A binder at this site has to satisfy charged and greasy side chains that lie close together. On the target, the gamma subunit of dissimilatory sulfite reductase from Lawsonia intracellularis, one helix presents leucine, lysine, tyrosine and glutamate, with a proline-bearing loop and an acidic stretch nearby. Covering the hydrocarbon risks burying polar groups without partners.

The binder is a 118-residue nanobody. Structures and binding changes all come from computer prediction, with nothing measured in the lab.

Target sequence: MAEVIYKGKNFEVDEDGFLLNFENWGPEWVDYVKESEGISEVTDAHRKIIEFLQDYYKKNGIAPMVRIISKNTGYKLKEIYEFFPSGPGKGACRMAGLPKPTGCV

Starting nanobody: QVQLVETGGGLVQPGGSLKLSCAASGSISSFSYMGWYRQAPGKQRELVATMFNGGMFDSEDSVKGRFTISRDNAKNTVYLQMNSLKPEDTAVYYCNAVRLRRGRREYWGQGTQVTVSS

This is the structural model for those sequences.
């Protein structure tokens, strides 16, 4: 259990850097992950994937597999990795404020 | 600078098997994805299979069920196990790797020839 302080805001994270409390998710968290991943800009494509991830997790209690992300957003697997350099788990799910995915990580 | 070297190609009869290796001169865990492409004479290079960081993989429909991509991070090597080979699998097989963090960098091997013929 660790803490991240980013631009004056404090976030509790797990040992892999995933947000522990979703109520703390917001623009500062997205900006923090953007910087840590080396993403130059958070685009509409990123937001579409993030919104899908959050909605899916809310309904199902688990993160979707990347193939489900691809089918529902229309982006190919490689495009999703290009948008999120660390991939759908450490990249996309983390930016979306979801806990560390179990299973397909 | 990373170098990729493919080995394991050769001549094989239809129905036979080959296992290709792609050895990297550096850590393969740093790549966002690696994979195999092939190019038959007079055709465009086409994707065969992809291994994503974290272990997810995908194979193209034409080889699904016959070709399996795998990796050994300790040896910095990616493999392509090719079973039930057909004459249409004849091509030069290329290893490819992409690193996305700290700028997109793409690497290609020189290729290894696979010939499936009676």

Numbering runs sequentially along each chain, without an antibody scheme. Every swap is in the nanobody, and each mutant is compared with the parent, the best design so far.

## Phe52Leu + Phe57Tyr

In CDR2, Phe52 rests against target Leu77, Lys78 and Tyr81, while the backbone of Phe57 hydrogen-bonds to target Arg67. The model predicts impaired binding, so the parent stays. No reliable pose emerges. Leucine may cover the helix less well than a ring, but either swap could be responsible.

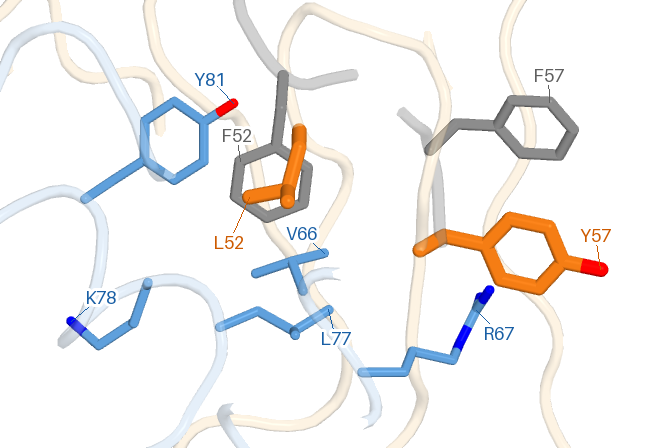
Phe52Leu + Phe57Tyr near target Arg67, Leu77, Lys78 and Tyr81, with old side chains gray, new ones orange and target residues blue. These views use one predicted model apiece and draw its polar contacts as dashes; the text follows the consensus of the predictions, so the two can differ.

## Ser32Asn + Asp58Tyr

Ser32 in CDR1 hydrogen-bonds to the backbone of target Pro85. Asp58 in CDR2 forms a salt bridge with target Arg67 and touches Leu77. Versus the parent, this mutant is predicted to be much the weaker binder and is dropped. The model cannot place it confidently. Crowding at 32 and lost charge at 58 are both plausible causes.

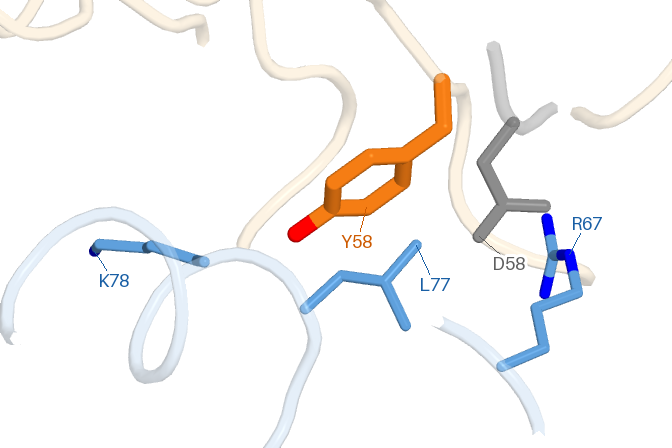
Asp58Tyr with target Arg67, Leu77 and Lys78.

## Asn53Ser + Met56Glu

In CDR2, Asn53 only grazes target Tyr81, and Met56 lies against target Val66 and Arg67. With these swaps, recognition is expected to improve, and the mutant becomes the parent.

Ser53 remains peripheral. Glu56 contacts target Val66 and Leu77 and hydrogen-bonds to Tyr81, as does the backbone of binder Gly54, while binder Asp58 leaves Leu77. Better polar pairing around the tyrosine may explain the gain, though the swaps are not separated here.

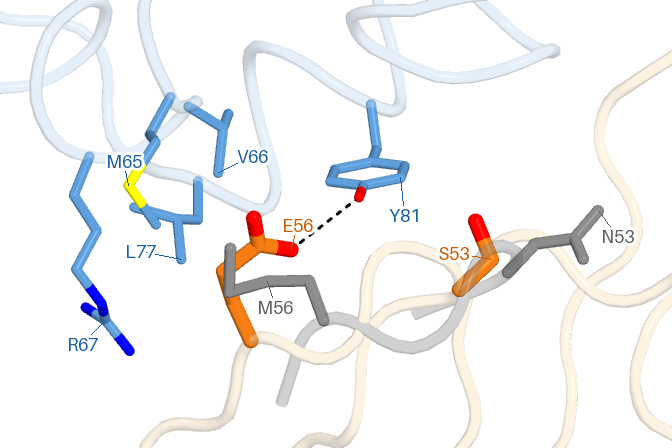
Asn53Ser + Met56Glu with target Val66, Arg67, Leu77 and Tyr81.

## Phe52Tyr

The Phe52 ring covers target Leu77, Lys78 and Tyr81. Set against the parent, the mutant is a roughly equivalent binder in the model and is not kept. Tyrosine preserves the packing and adds a hydrogen bond to the target's Lys78 backbone. That bond may only repay the cost of stripping water from the hydroxyl.

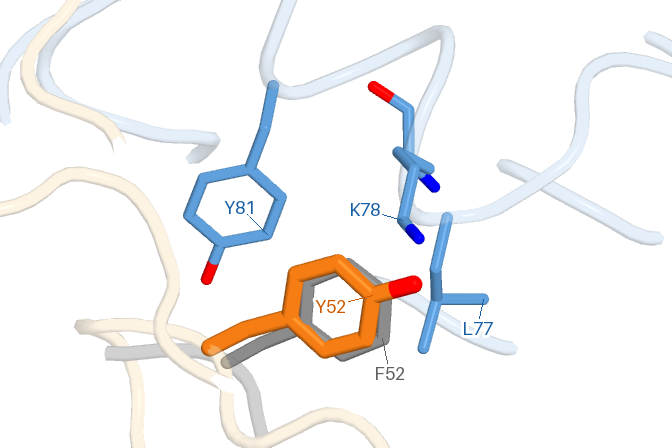
Phe52Tyr with target Leu77, Lys78 and Tyr81.

## Leu100Val

Leu100 in CDR3 touches target Tyr81, Glu82 and Pro85. With valine here, the nanobody is predicted to bind more strongly, and this swap is carried forward.

Val100 keeps target Glu82 and Pro85 but releases Tyr81, against which binder Ser32 and Ser53 now settle. Ser32 shifts its hydrogen bond from the Pro85 backbone to that of Tyr81, and binder Gly54 loses its bond. The shorter side chain seems to let neighboring loops fit more closely.

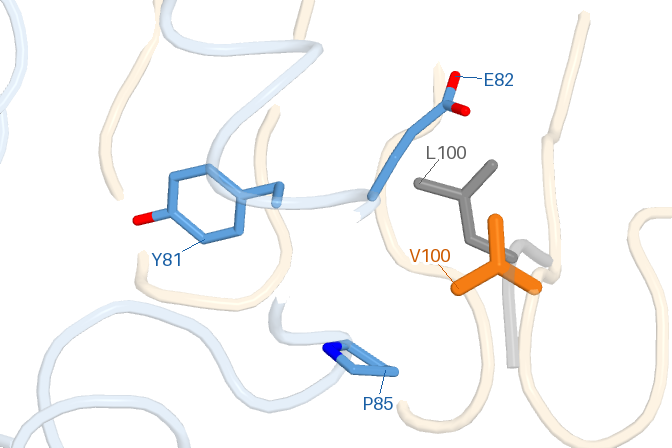
Leu100Val with target Tyr81, Glu82 and Pro85, the old binder laid onto the new pose.

## Val100Phe

Val100 sits on target Glu82 and Pro85. Model output for phenylalanine indicates impaired binding, so valine stays. The ring reaches the same residues, but binder Ser32 and Ser53 lose their packing on target Tyr81, and the earlier hydrogen bonds of Ser32 and Gly54 return. Bulk apparently undoes the fit that valine allows.

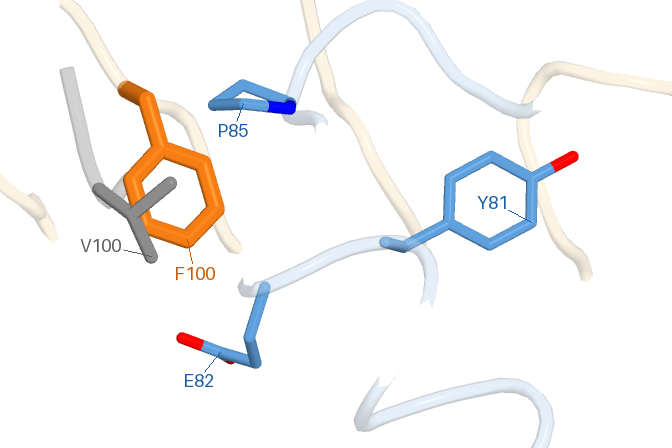
Val100Phe with target Tyr81, Glu82 and Pro85.

## Ser53Ile + Val100Arg

Ser53 lies against target Tyr81 and hydrogen-bonds to the Pro85 backbone, while Val100 contacts Glu82 and Pro85. This mutant is predicted to be a far weaker binder than the parent, which stands.

Arg100 gains a salt bridge and hydrogen bond with target Glu82. Ile53 touches target Tyr81 and Ser86 but has no hydroxyl for bonding, and binder Arg102 leaves target Gly38. The new charge pair may be outweighed by bulk at either position.

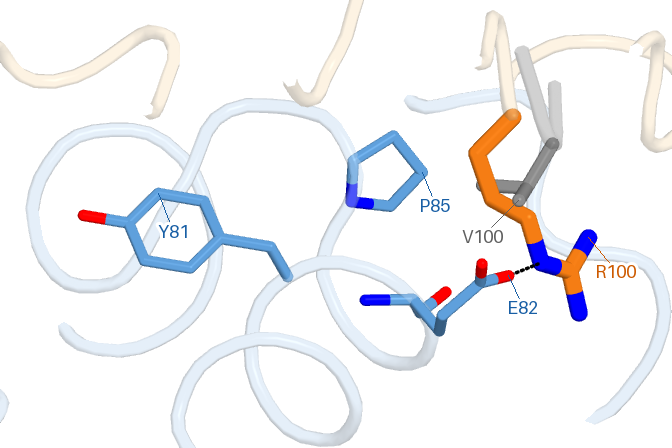
Val100Arg with target Tyr81, Glu82 and Pro85.

## Tyr33Leu + Ser53Asn

Tyr33 in CDR1 packs against target Lys78 and Glu82 and hydrogen-bonds to the latter. Ser53 meets target Tyr81 and the Pro85 backbone. Should both be swapped, recognition is expected to deteriorate sharply, so neither is kept. No dependable pose results. Since the starting design docks with Asn53, suspicion leans toward losing the ring and hydroxyl at 33.

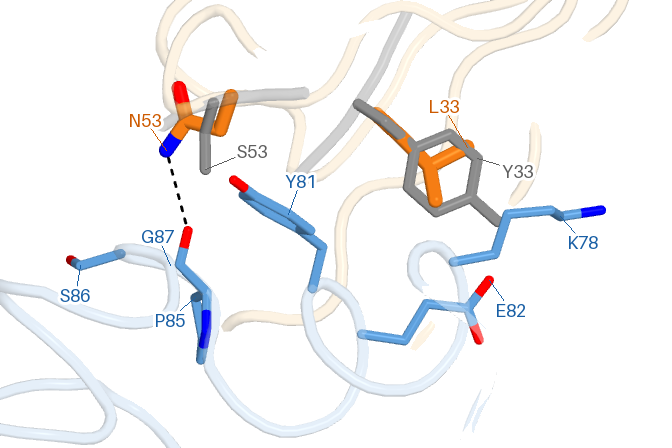
Tyr33Leu + Ser53Asn with target Lys78, Tyr81, Glu82 and Pro85.

## Phe52Tyr + Arg101Gly

Phe52 covers target Leu77, Lys78 and Tyr81. Arg101 in CDR3 forms a salt bridge with target Glu37, hydrogen-bonds to its backbone and to Ser86, and touches Pro85. Set against the parent, the mutant is a stronger binder by prediction and replaces it.

Tyr52 again bonds to the target's Lys78 backbone, though binder Tyr37 loses its bond to that lysine. Gly101 hardly contacts anything, but binder Arg102 gains a hydrogen bond to the target's Ser36 backbone. Phe52Tyr alone is neutral in an earlier parent, which points to glycine, perhaps through a more flexible CDR3.

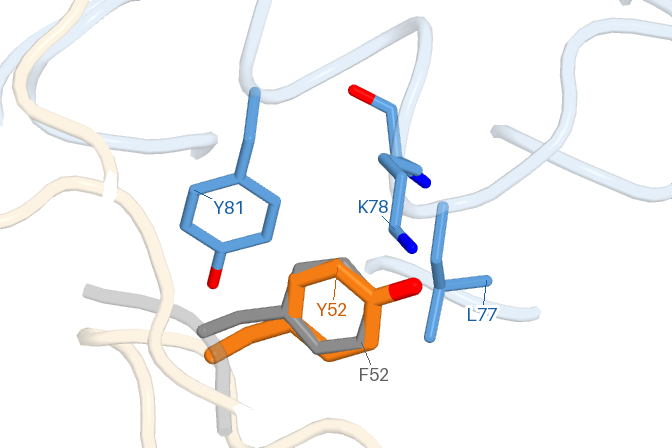
Phe52Tyr with target Leu77, Lys78 and Tyr81.

## Asp58Glu

Asp58 forms a salt bridge with target Arg67. Lengthened to glutamate, it gives a nanobody predicted to bind more strongly, which becomes the parent.

The bridge disappears, as does the bond from binder Phe57 to Arg67, and Glu58 merely brushes target Leu77. Binder Tyr33 and Glu56 now pack against target Tyr81. The benefit seems indirect, perhaps from the nanobody settling toward the tyrosine.

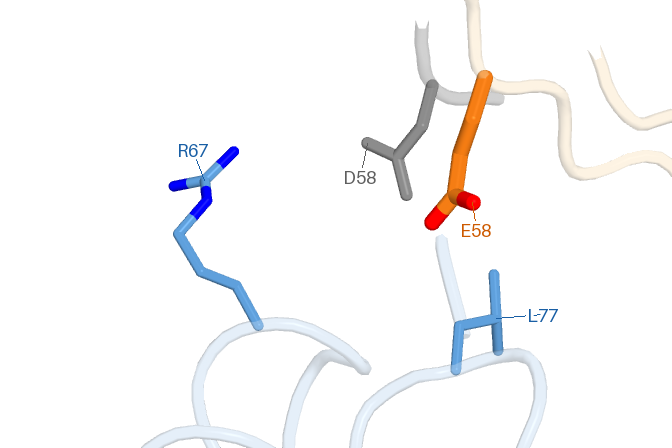
Asp58Glu with target Arg67 and Leu77.

## Tyr52Phe + Gly101Leu

Tyr52 lies across target Leu77, Lys78 and Tyr81, while Gly101 skims target Glu37, Gly38 and Pro85. The model reports impaired binding, and the parent is retained.

Phe52 keeps the ring's contacts, and Leu101 packs against target Glu37 and Pro85. Among other shifts, binder Tyr33 loses target Tyr81 and Glu56 loses Leu77. Given the earlier tie at 52, a side chain at 101 is the likelier burden.

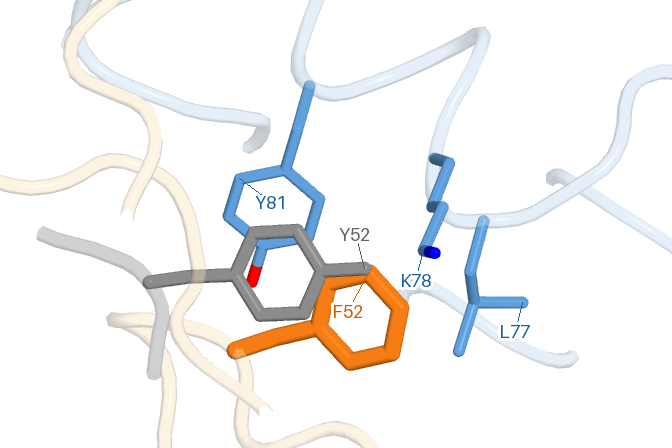
Tyr52Phe with target Leu77, Lys78 and Tyr81.

## Ser32Phe + Tyr52Leu

Ser32 nestles against target Pro85 and bonds to its backbone, and Tyr52 covers target Leu77, Lys78 and Tyr81. Versus the parent, this is probably a much weaker binder in the model's estimate, and it is discarded. No convincing pose forms. Phenylalanine may not fit at 32, and leucine at 52 again accompanies failed docking, so blame cannot be assigned.

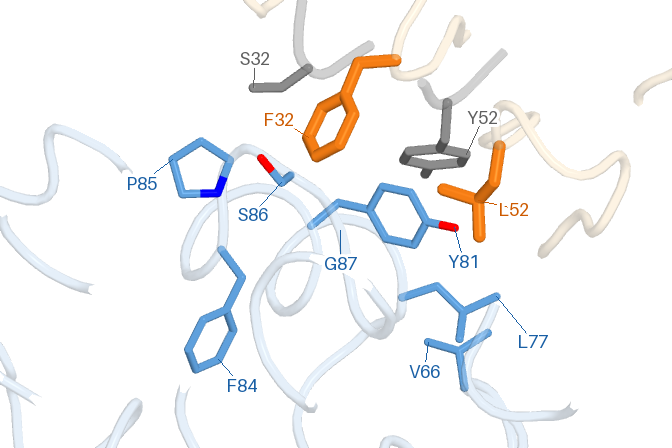
Ser32Phe + Tyr52Leu with target Leu77, Tyr81, Phe84 and Pro85.

## Gly54Asp + Arg102Lys

The Gly54 backbone in CDR2 bonds to target Tyr81. Arg102 in CDR3 hydrogen-bonds to the backbones of target Glu35 and Ser36, and packs and pairs backbones with Gly38. With these swaps, recognition is expected to deteriorate, so the parent stays.

Lys102 keeps only target Gly38, plausibly because its amine cannot span carbonyls as guanidinium does. Asp54 bonds to target Tyr81, while binder Glu56 gives up its own bond there and pairs with target Arg67. Either disturbance could matter.

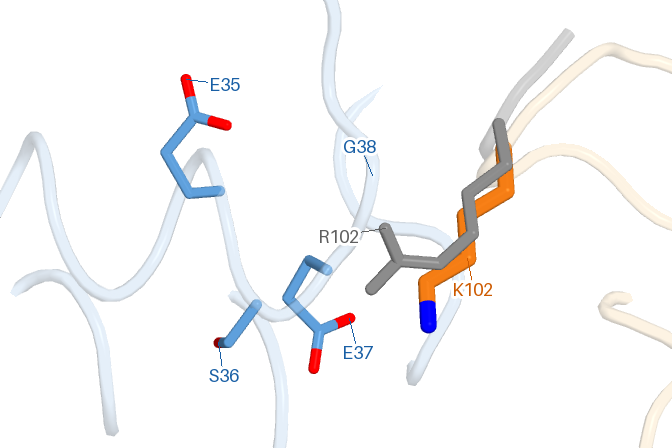
Arg102Lys with target Glu35, Ser36, Glu37 and Gly38.

## Ser32Arg + Thr50Asp

Ser32 touches and bonds to target Pro85, and Thr50 in CDR2 hydrogen-bonds to target Lys78. Set against the parent, the mutant is a far weaker binder by prediction and is dropped. Its pose is unresolved. Aspartate could in principle pair with the lysine, but burying its charge or crowding arginine into position 32 may cost too much.

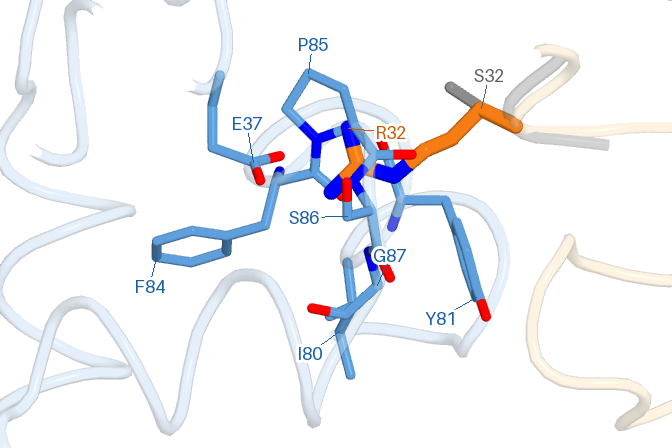
Ser32Arg near target Tyr81, Phe84, Pro85 and Ser86, the mutant laid onto the earlier design's pose.

## Glu56Met

Glu56 packs against target Leu77 and Tyr81 and hydrogen-bonds to the tyrosine. With methionine restored, the nanobody is predicted to bind much less strongly, so glutamate stays. Met56 finds hydrophobic partners in target Val66, Leu77 and Val105 but abandons Tyr81. This lone swap suggests that pairing a carboxylate with the phenol is worth more than extra nonpolar contact.

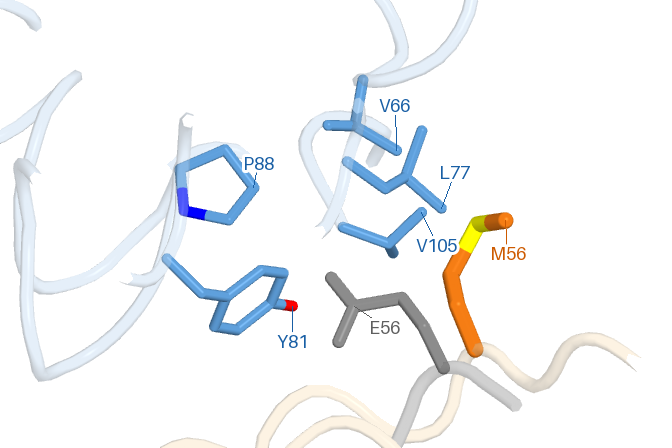
Glu56Met with target Val66, Leu77, Tyr81 and Val105.

## Glu58Arg

Glu58 makes only glancing contact with target Leu77. Model output for arginine shows impaired binding, and the parent holds. Arg58 finds no stable partner, and binder Glu56 loses its packing on target Tyr81. Direct contacts explain little, but a positive charge may be unwelcome near target Arg67 and Lys78.

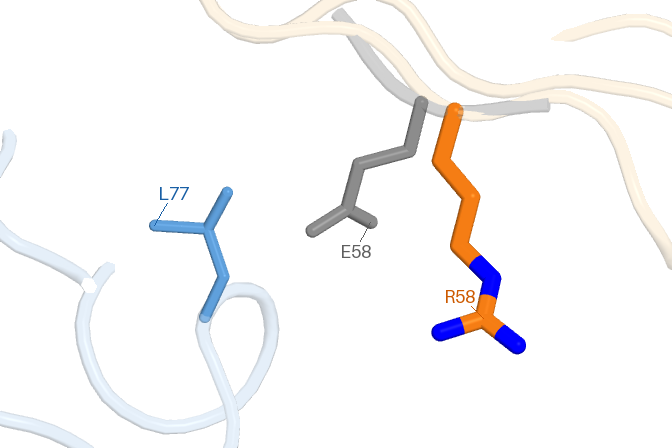
Glu58Arg with target Leu77.

## Tyr33His + Arg104Lys

Tyr33 packs against target Lys78 and Tyr81 and bonds to Glu82, with which Arg104 in CDR3 forms a salt bridge. Versus the parent, this mutant is predicted to be much the weaker binder and is not kept.

Both new residues retain their polar links to target Glu82, but His33 misses Tyr81. Binder Ser32 and Gly54 lose their hydrogen bonds, while others form in CDR2. The smaller ring may loosen the fit, although Lys104 could contribute.

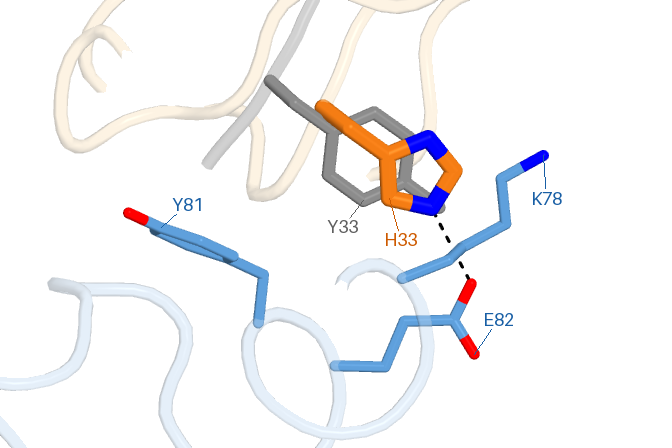
Tyr33His with target Lys78, Tyr81 and Glu82.

## The resulting nanobody

The best design carries Phe52Tyr + Asn53Ser + Met56Glu + Asp58Glu + Leu100Val + Arg101Gly. Its interface is confidently modelled, and its predicted binding is far better than that of the start.

Final sequence: QVQLVETGGGLVQPGGSLKLSCAASGSISSFSYMGWYRQAPGKQRELVATMYSGGEFESEDSVKGRFTISRDNAKNTVYLQMNSLKPEDTAVYYCNAVRVGRGRREYWGQGTQVTVSS

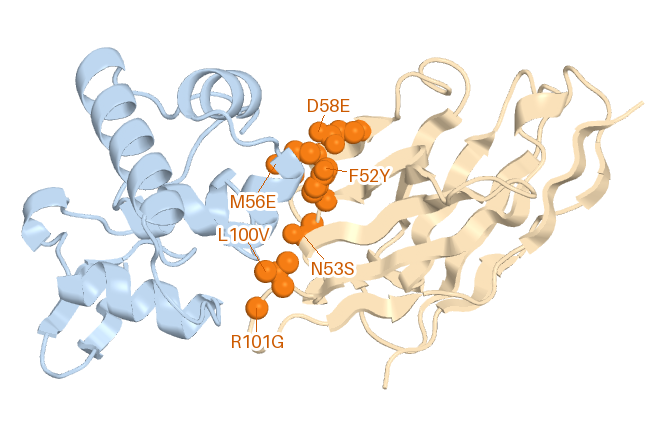
The final complex, with the target pale blue, the binder pale orange and side chains that differ from the start as orange spheres.

## What this target wants

The predictions favor a binder that surrounds target Tyr81 and its helix. Binder Tyr33 and an aromatic ring at 52 cover Lys78 and Tyr81, while Glu56 and the Gly54 backbone supply hydrogen bonds to the tyrosine. Binder Thr50 partners target Lys78, Tyr33 and Arg104 engage Glu82, and Arg102 reaches the backbone from Glu35 to Gly38.

Near target Pro85, the model prefers small binder residues: serine at 32, valine at 100 and glycine at 101. Glutamate suits binder position 58, despite little direct contact.

Single swaps argue against methionine at 56, leucine or phenylalanine at 100, and arginine at 58. Paired swaps warn, less conclusively, against enlarging 32, replacing Tyr33 or putting leucine at 52. An added salt bridge is no guarantee of a predicted gain, and giving one up can be worthwhile when the surrounding loops fit better.